The target was a PIN domain nuclease from Cohaesibacter, a component of a toxin-antitoxin system. Its binding site was a patch of helices, loops and a short stretch of strand, where hydrophobic side chains lay among acidic residues and exposed backbone.

Target sequence: MKRLLLDTHTFIWALTDDPELGTFARSLLVDAGNEIYVSAASVWEAGIKSALGKWSVPLDLEEAIDAFGAKPLPISPYHAKMAANLPLHHMDPFDRMIIAQAQTEGLTIVSCDRQFSDYPVALINAKDVPSS

The starting design was a 93-residue helical minibinder: SEERRRELLEKAREAIARFRRKVEEEGVEDEELKRLAAELAEELSKDEPDSDRVLEILKRMQRIAKKYGDKKGAISALKEVGIAAVQYIRAQR

A model of the two together, with the target as the first chain:
Amino acid sequence: MKRLLLDTHTFIWALTDDPELGTFARSLLVDAGNEIYVSAASVWEAGIKSALGKWSVPLDLEEAIDAFGAKPLPISPYHAKMAANLPLHHMDPFDRMIIAQAQTEGLTIVSCDRQFSDYPVALINAKDVPSS
Amino acid sequence: SEERRRELLEKAREAIARFRRKVEEEGVEDEELKRLAAELAEELSKDEPDSDRVLEILKRMQRIAKKYGDKKGAISALKEVGIAAVQYIRAQR
């Protein structure tokens, strides 16, 4: 059983059936033993990119999370405090929130961003394939 | 692309059929869940499923399915339905 937190790209790749999402990550999403979380930070980041015209999101992301059978992860003041206090290896505020929430909630991050490995978090590469 | 949309819709159709079989095989006795699954299967069988209706049914099914976390086959199949249907709706441009 894994408790997984998708980063924004992984979430978008799952929504769009993007071939960048590896077959191992895809198998994790449908495994009944796993809990899948999507952060409010990712909904916020995707909303900004949509507003800037960088991508089109033709459906409500909160509804997509629910329809996916994933769990929305709200941002608490404690999450924000932890994100603010992270070592300054990575300055992207959305990524810092993902890291802080994963540490606080005991979640494994699913991402292809190698910079997450600069922090003491459990990480699964979103592009991985099963070794069979 | 239109071919990709058709593939995603077919995947959703196959997944909902699998979910309904797993509900029976694993002894899920929730009449509302069974009714919603039949409604979703009917909607997905249309040439142009209504995106808002598909999402609404899925949300209700996922909420109810939380009570049946020990029914692993049904839960896995429902996750497949949700992913394929959302991907299909996202592809409707």

Every structure and change in binding described here came from computational prediction, with nothing measured in the lab. Each variant was made from the best design so far, called the template.

At the start, the binder's fourth helix ran across the site from target Ala32 and Val30, past Phe68, to Thr16. Its third helix lay against the target between Glu63 and Gly69, and its first helix reached target Asp17.

The first variant was Arg90His, near the end of the fourth helix, where arginine rested against target Thr16. It seemed from the prediction to bind more strongly than the starting design, and it became the template. Histidine kept the Thr16 contact, met target Pro58 and hydrogen-bonded to the backbone of target Ser56. Binder Arg93 also reached Pro58, and binder Arg4 bonded to the backbone of target Asp17. A more compact side chain may have suited this edge of the site.

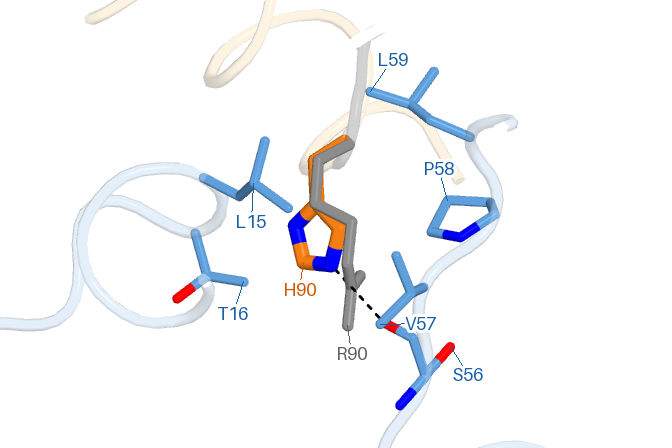
Arg90His beside target Thr16, Ser56 and Pro58, with the old side chain in gray, the new one in orange and target residues in blue. In every panel, a dashed line is a polar contact in that particular model; some don't hold up in repeat predictions, and the text doesn't count them.

His90Leu replaced that histidine, which touched target Thr16, Ser56 and Pro58. Swapped into the template, it left predicted binding about the same, so histidine stayed. Leucine lay against target Leu15, Pro58 and Leu59 without the hydrogen bond, while binder Ile89 lost contact with Leu59. Hydrophobic packing apparently served about as well as histidine's mixed contacts.

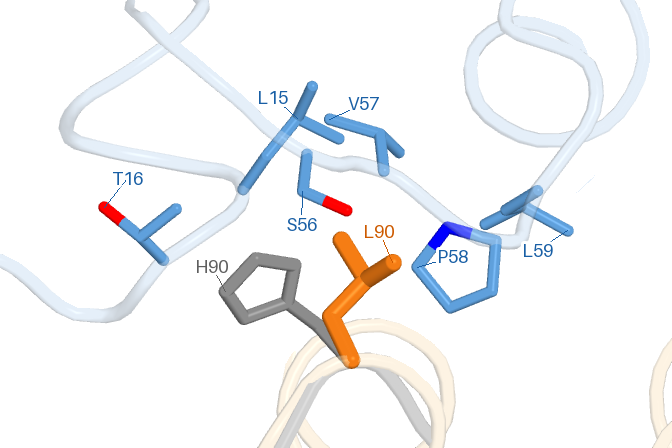
His90Leu near target Leu15, Thr16, Pro58 and Leu59.

Next came Arg5Ala + Lys66Arg + Lys79Arg + Val86Leu. Binder Arg5 and Lys66, in the first and third helices, had no lasting target contact. In the fourth, Lys79 touched target Val30 and hydrogen-bonded to the backbone of Asp31 and Asn34, while Val86 touched target Phe68. The variant's predicted affinity was higher than the template's, and all four substitutions were carried forward.

Leu86 now nestled among target Leu15, Leu59, Ala64, Ala67 and Phe68, and Arg79 added a bond to the backbone of target Leu29. Ala5 stayed off the interface, and Arg66 only grazed target Ala70. Better filling of a hydrophobic pocket was a plausible reason, although no substitution was tested alone.

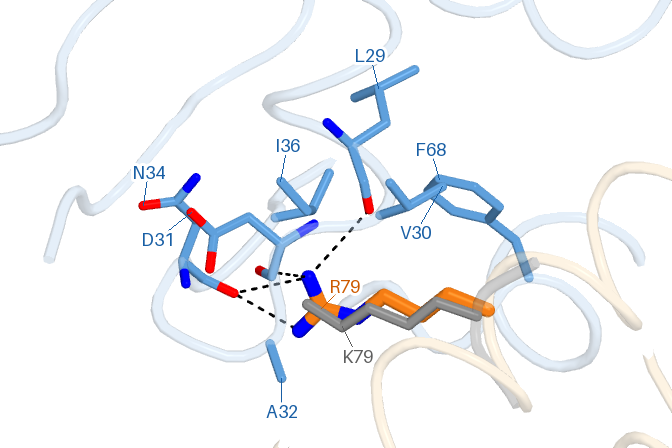
Lys79Arg beside target Leu29, Val30, Asp31 and Asn34.

Arg79Trp + Leu86Thr + His90Trp + Arg93Val changed the arginine bonded to the target backbone around Asp31, the leucine in the pocket, and two residues touching target Pro58. This variant was predicted to bind far worse and was dropped. It could not be placed reliably on the target, leaving no new contacts to interpret. Losing the charge at 79, putting a small polar group in the pocket and adding bulky rings could each have contributed.

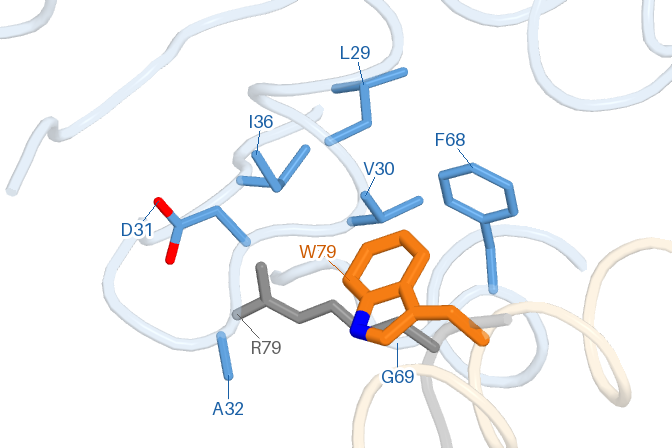
Arg79Trp with target Leu29, Val30, Asp31 and Phe68.

Leu55Val shortened a third-helix residue that leaned on target Glu63. The computed effect on binding was essentially neutral, and the template stayed. Valine still reached Glu63, although binder Lys59 no longer packed against it. The exact shape at position 55 appeared to matter little.

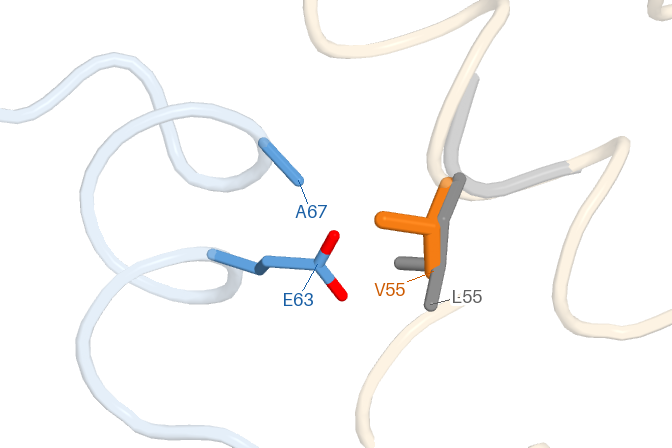
Leu55Val near target Glu63 and Ala67.

Ala84Leu enlarged a fourth-helix residue that had no consistent contact with the target. In the prediction, the variant seemed to bind more strongly than the template, and it was kept. Leucine made no consistent target contact either, but neighboring Ile83 now met target Ala14 and Leu15, and binder Ser76 bonded to the backbone of target Ala32. The benefit was presumably indirect, perhaps a small change in how the helix sat.

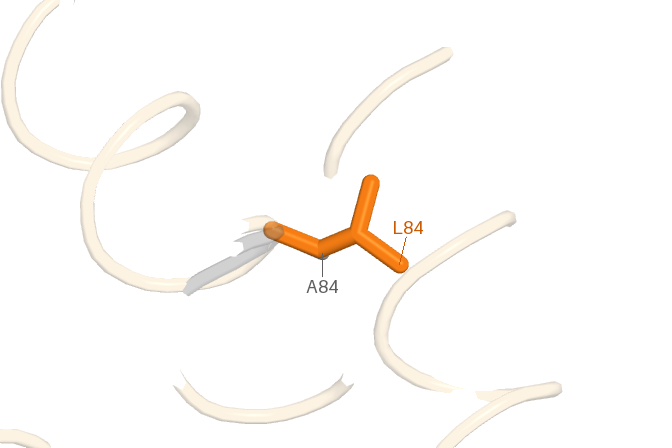
Ala84Leu, with no target residue close enough to be drawn.

Ile75Met + Leu86Ile + Gln87His + Arg93Phe spanned the fourth helix and the tail. Ile75 had touched target Ala32, Leu86 had filled the pocket, Gln87 had met target Ala14 and Asp17, and Arg93 had bonded to the backbone of target Pro58. Together the substitutions impaired predicted binding, and none was kept.

Ile86 no longer reached target Leu59 or Ala64, Met75 only brushed Ala32, and Phe93 touched Pro58 without the hydrogen bond. His87 preserved glutamine's contacts, but binder Lys59 lost its salt bridge to target Glu63. Isoleucine branches closer to the backbone than leucine, so a poorer fit in the pocket may have been part of the cost.

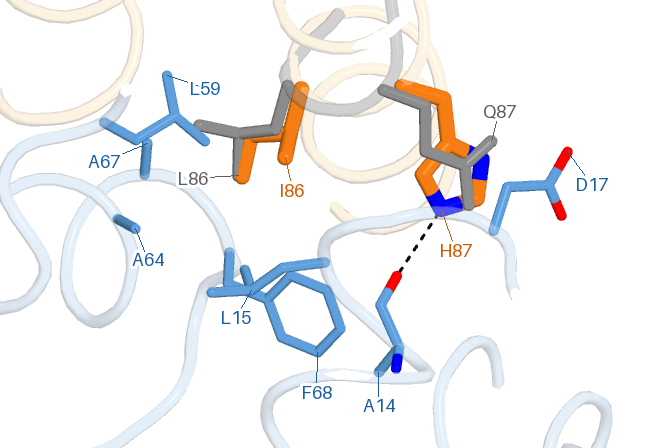
Leu86Ile and Gln87His among target Ala14, Leu15, Asp17, Leu59 and Phe68.

Leu58Ser + Gln62Asn + Arg79Leu + Glu80Lys altered both main binding helices. In the third, Leu58 touched target Ala67, and Gln62 bonded to the backbone of Ala67 and Phe68. In the fourth, Arg79 held the target backbone around Asp31, and Glu80 touched target Val30. Modelled affinity was far lower than the template's, and the variant was discarded.

Leu79 touched target Val30 and Gly69 but had no side-chain donors for hydrogen bonds. The shorter Asn62 shifted its bonding to target Asp66 and Ala67, while Ser58 and Lys80 kept their predecessors' partners. The salt bridge to target Glu63 also disappeared. Disrupted polar contacts were a likely cause, though the blame could not be divided.

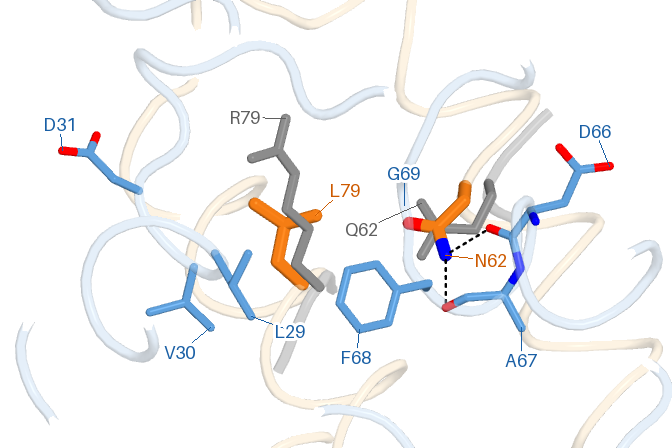
Arg79Leu and Gln62Asn near target Val30, Asp66, Ala67 and Gly69.

Gln87Met replaced the fourth-helix glutamine that bonded to the backbone of target Ala14 and lay against Asp17. The variant probably bound worse, going by the prediction, so glutamine stayed. Methionine kept the Asp17 contact but lost the hydrogen bond. Because the two side chains are similar in size, this pointed to the bond as the useful feature.

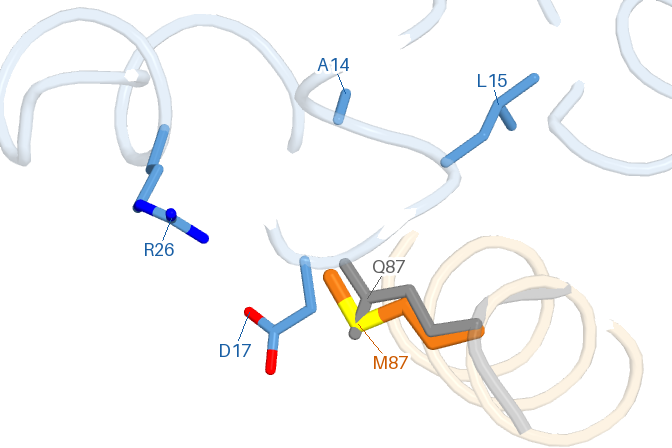
Gln87Met beside target Ala14, Leu15 and Asp17.

Arg93Gln changed the binder's last residue, which rested on target Pro58 and bonded to its backbone. The predicted effect on binding was negligible, and the template was unchanged. Glutamine touched Pro58 without the bond, which may have been worth little at a flexible chain end.

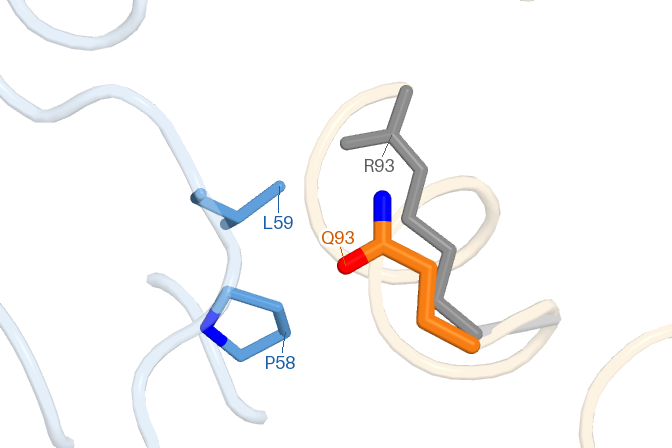
Arg93Gln next to target Pro58 and Leu59.

In Arg18Glu + Leu55Ile + Gly69Pro + Arg93Gln, the old Leu55 and Arg93 touched target Glu63 and Pro58, respectively. Binder Arg18 in the first helix and binder Gly69 in a loop had no regular target partners. The variant seemed, as modelled, to bind about as strongly as the template and was not adopted. Ile55 and Gln93 kept the same partners, while binder Glu80 lost target Val30 and binder Ile83 lost target Ala14 and Leu15. Those contacts were perhaps minor, or their loss was offset elsewhere.

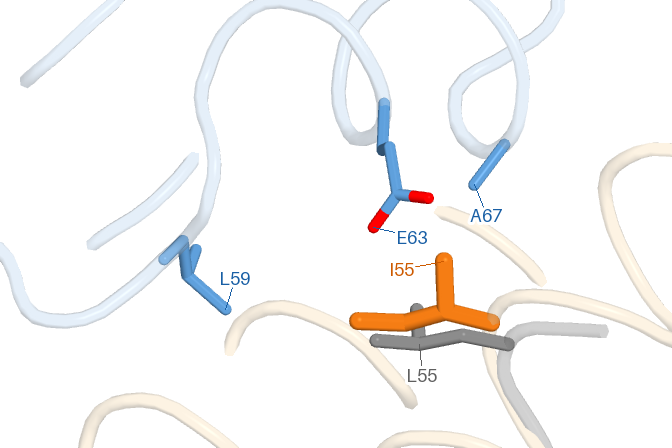
Leu55Ile near target Leu59, Glu63 and Ala67.

Arg79Thr changed only the arginine that lay on target Val30 and bonded to the backbone of Leu29, Asp31 and Asn34. Swapped into the template, it severely impaired predicted binding and was rejected. Threonine kept just the Val30 contact, and binder Gln62, Ser76 and Ile83 also lost contacts. A short, neutral side chain apparently could not reach this stretch of backbone, and the surrounding interface may have loosened as a result.

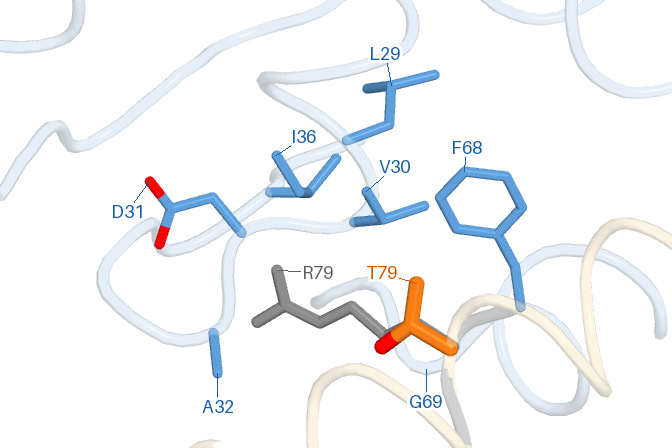
Arg79Thr beside target Leu29, Val30, Asp31 and Ala32.

Arg4Asn + Leu58Ile + Lys59Glu + Leu86Lys followed. In the template, Arg4 grazed target Asp17, Leu58 touched target Ala67, Lys59 formed a salt bridge with target Glu63, and Leu86 occupied the pocket. Computed affinity was far lower, and the template stayed. No dependable bound arrangement emerged, so any explanation rested on chemistry alone. Glu59 would have faced the acidic target residues Glu63 and Asp66, and Lys86 would have buried a charge among hydrophobic side chains.

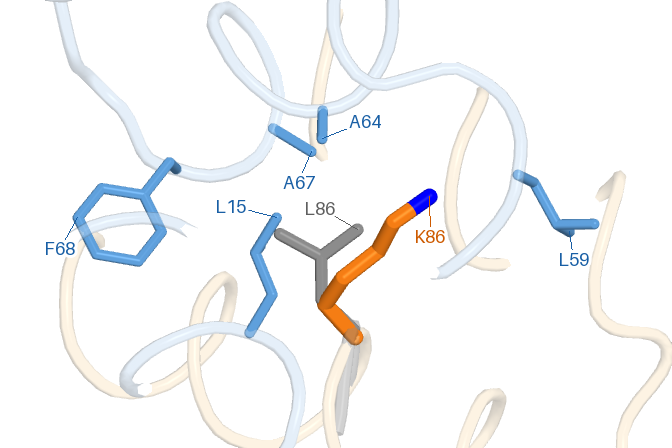
Leu86Lys with target Leu15, Leu59, Ala64, Ala67 and Phe68.

Arg4Glu + Leu55His + Lys72Met + Ile83Arg replaced residues that met target Asp17, Glu63 and Ala32, respectively, along with the isoleucine lying on target Ala14, Leu15 and Phe68. The variant was predicted to bind far worse and was set aside. Arg83 kept Phe68 and formed a salt bridge with target Asp17, but binder Gln62 lost its hold on Phe68. Glu4 had no lasting contact, His55 only skimmed the target, and Met72 stayed on Ala32. A charge at the hydrophobic center may have cost more than new salt bridges returned, though the other substitutions could have contributed.

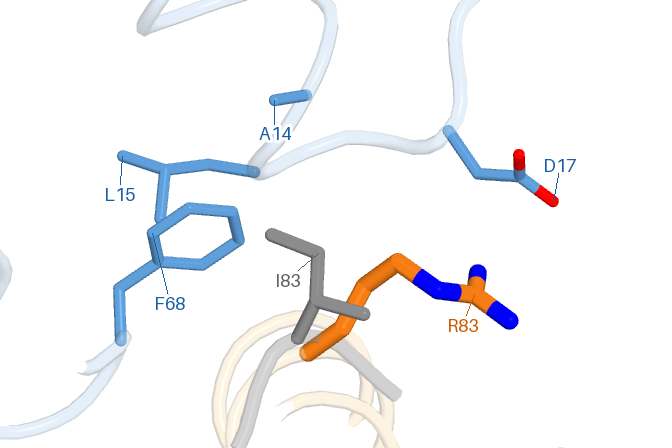
Ile83Arg among target Ala14, Leu15, Asp17 and Phe68.

Arg18Glu + Ser51Asn + Ile83Leu + Arg93Gln combined two positions off the interface, in the first and third helices, with two on it. Ile83 touched target Ala14, Leu15 and Phe68, and Arg93 touched target Pro58. The predicted effect on binding was favorable, and the variant became the template.

Glu18 and Asn51 made no regular target contact, Leu83 lay on Ala14 and Phe68, and Gln93 stayed on Pro58. Binder Arg79 gained contact with Phe68, while binder Glu80 lost target Val30. Leucine's shape may have let the helix settle differently, but the contacts did not clearly explain the gain or single out a substitution.

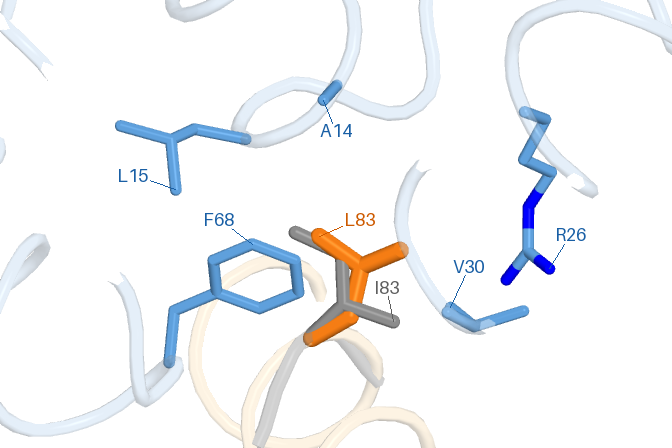
Ile83Leu near target Ala14, Leu15 and Phe68.

Arg79Lys restored the original residue where arginine bonded to the backbone of target Leu29, Asp31 and Asn34 and touched Val30 and Phe68. It seemed from the prediction to bind about as strongly as the template, so arginine stayed. Lysine kept only the Val30 contact, just as threonine had, so the hydrogen bonds alone could not explain their different outcomes. Length and positive charge, which lysine shares with arginine, may have mattered more.

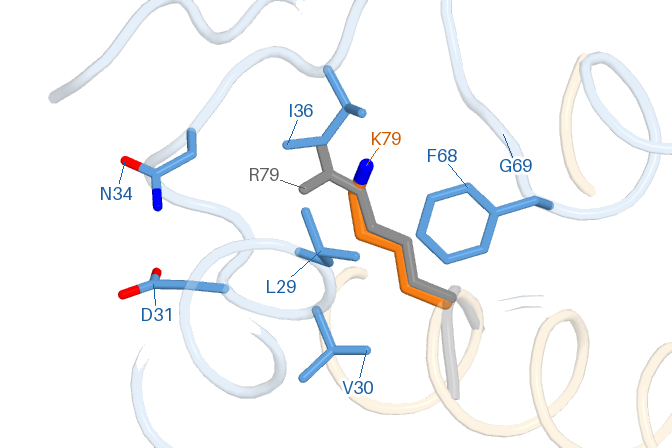
Arg79Lys beside target Leu29, Val30, Asp31, Asn34 and Phe68.

The best design overall thus carried Arg5Ala + Arg18Glu + Ser51Asn + Lys66Arg + Lys79Arg + Ile83Leu + Ala84Leu + Val86Leu + Arg90His + Arg93Gln. It was predicted to bind far better than the starting design, with a confidently modelled interface.

Final sequence: SEERARELLEKAREAIAEFRRKVEEEGVEDEELKRLAAELAEELSKDEPDNDRVLEILKRMQRIARKYGDKKGAISALREVGLLALQYIHAQQ

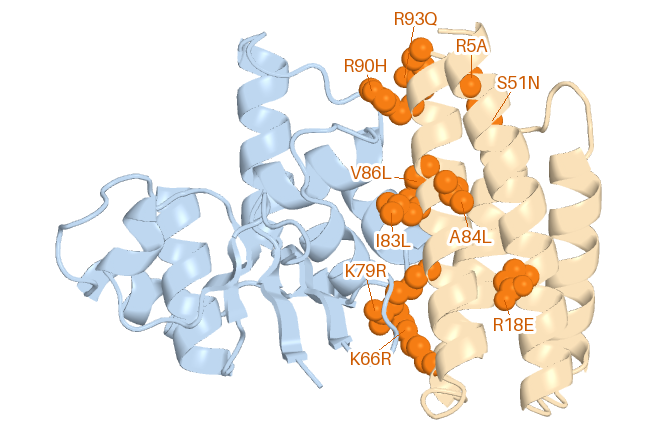
The final complex, with the target in pale blue, the binder in pale orange and the side chains that differ from the start as orange spheres.

The predictions favored a hydrophobic center ringed by polar side chains that reached the target's backbone. At the center, binder Leu86 filled the pocket of target Leu15, Leu59, Ala64, Ala67 and Phe68, with binder Leu83 alongside and Leu84 apparently helping indirectly. Binder position 79 called for a long, positive side chain, either arginine or lysine, and position 87 for a hydrogen-bond donor to the backbone of target Ala14. Histidine or leucine suited binder position 90, while 55 and 93 tolerated modest changes. The best design also kept binder Gln62 against the backbone of target Ala67 and Phe68, and binder Lys59 paired with target Glu63, although neither was tested alone.

The predictions most clearly disfavored a short, neutral residue at binder position 79 and the loss of the hydrogen bond at 87. On the weaker evidence of combined substitutions, they also argued against charged or polar residues at 83 and 86, and against an acidic residue facing target Glu63 and Asp66.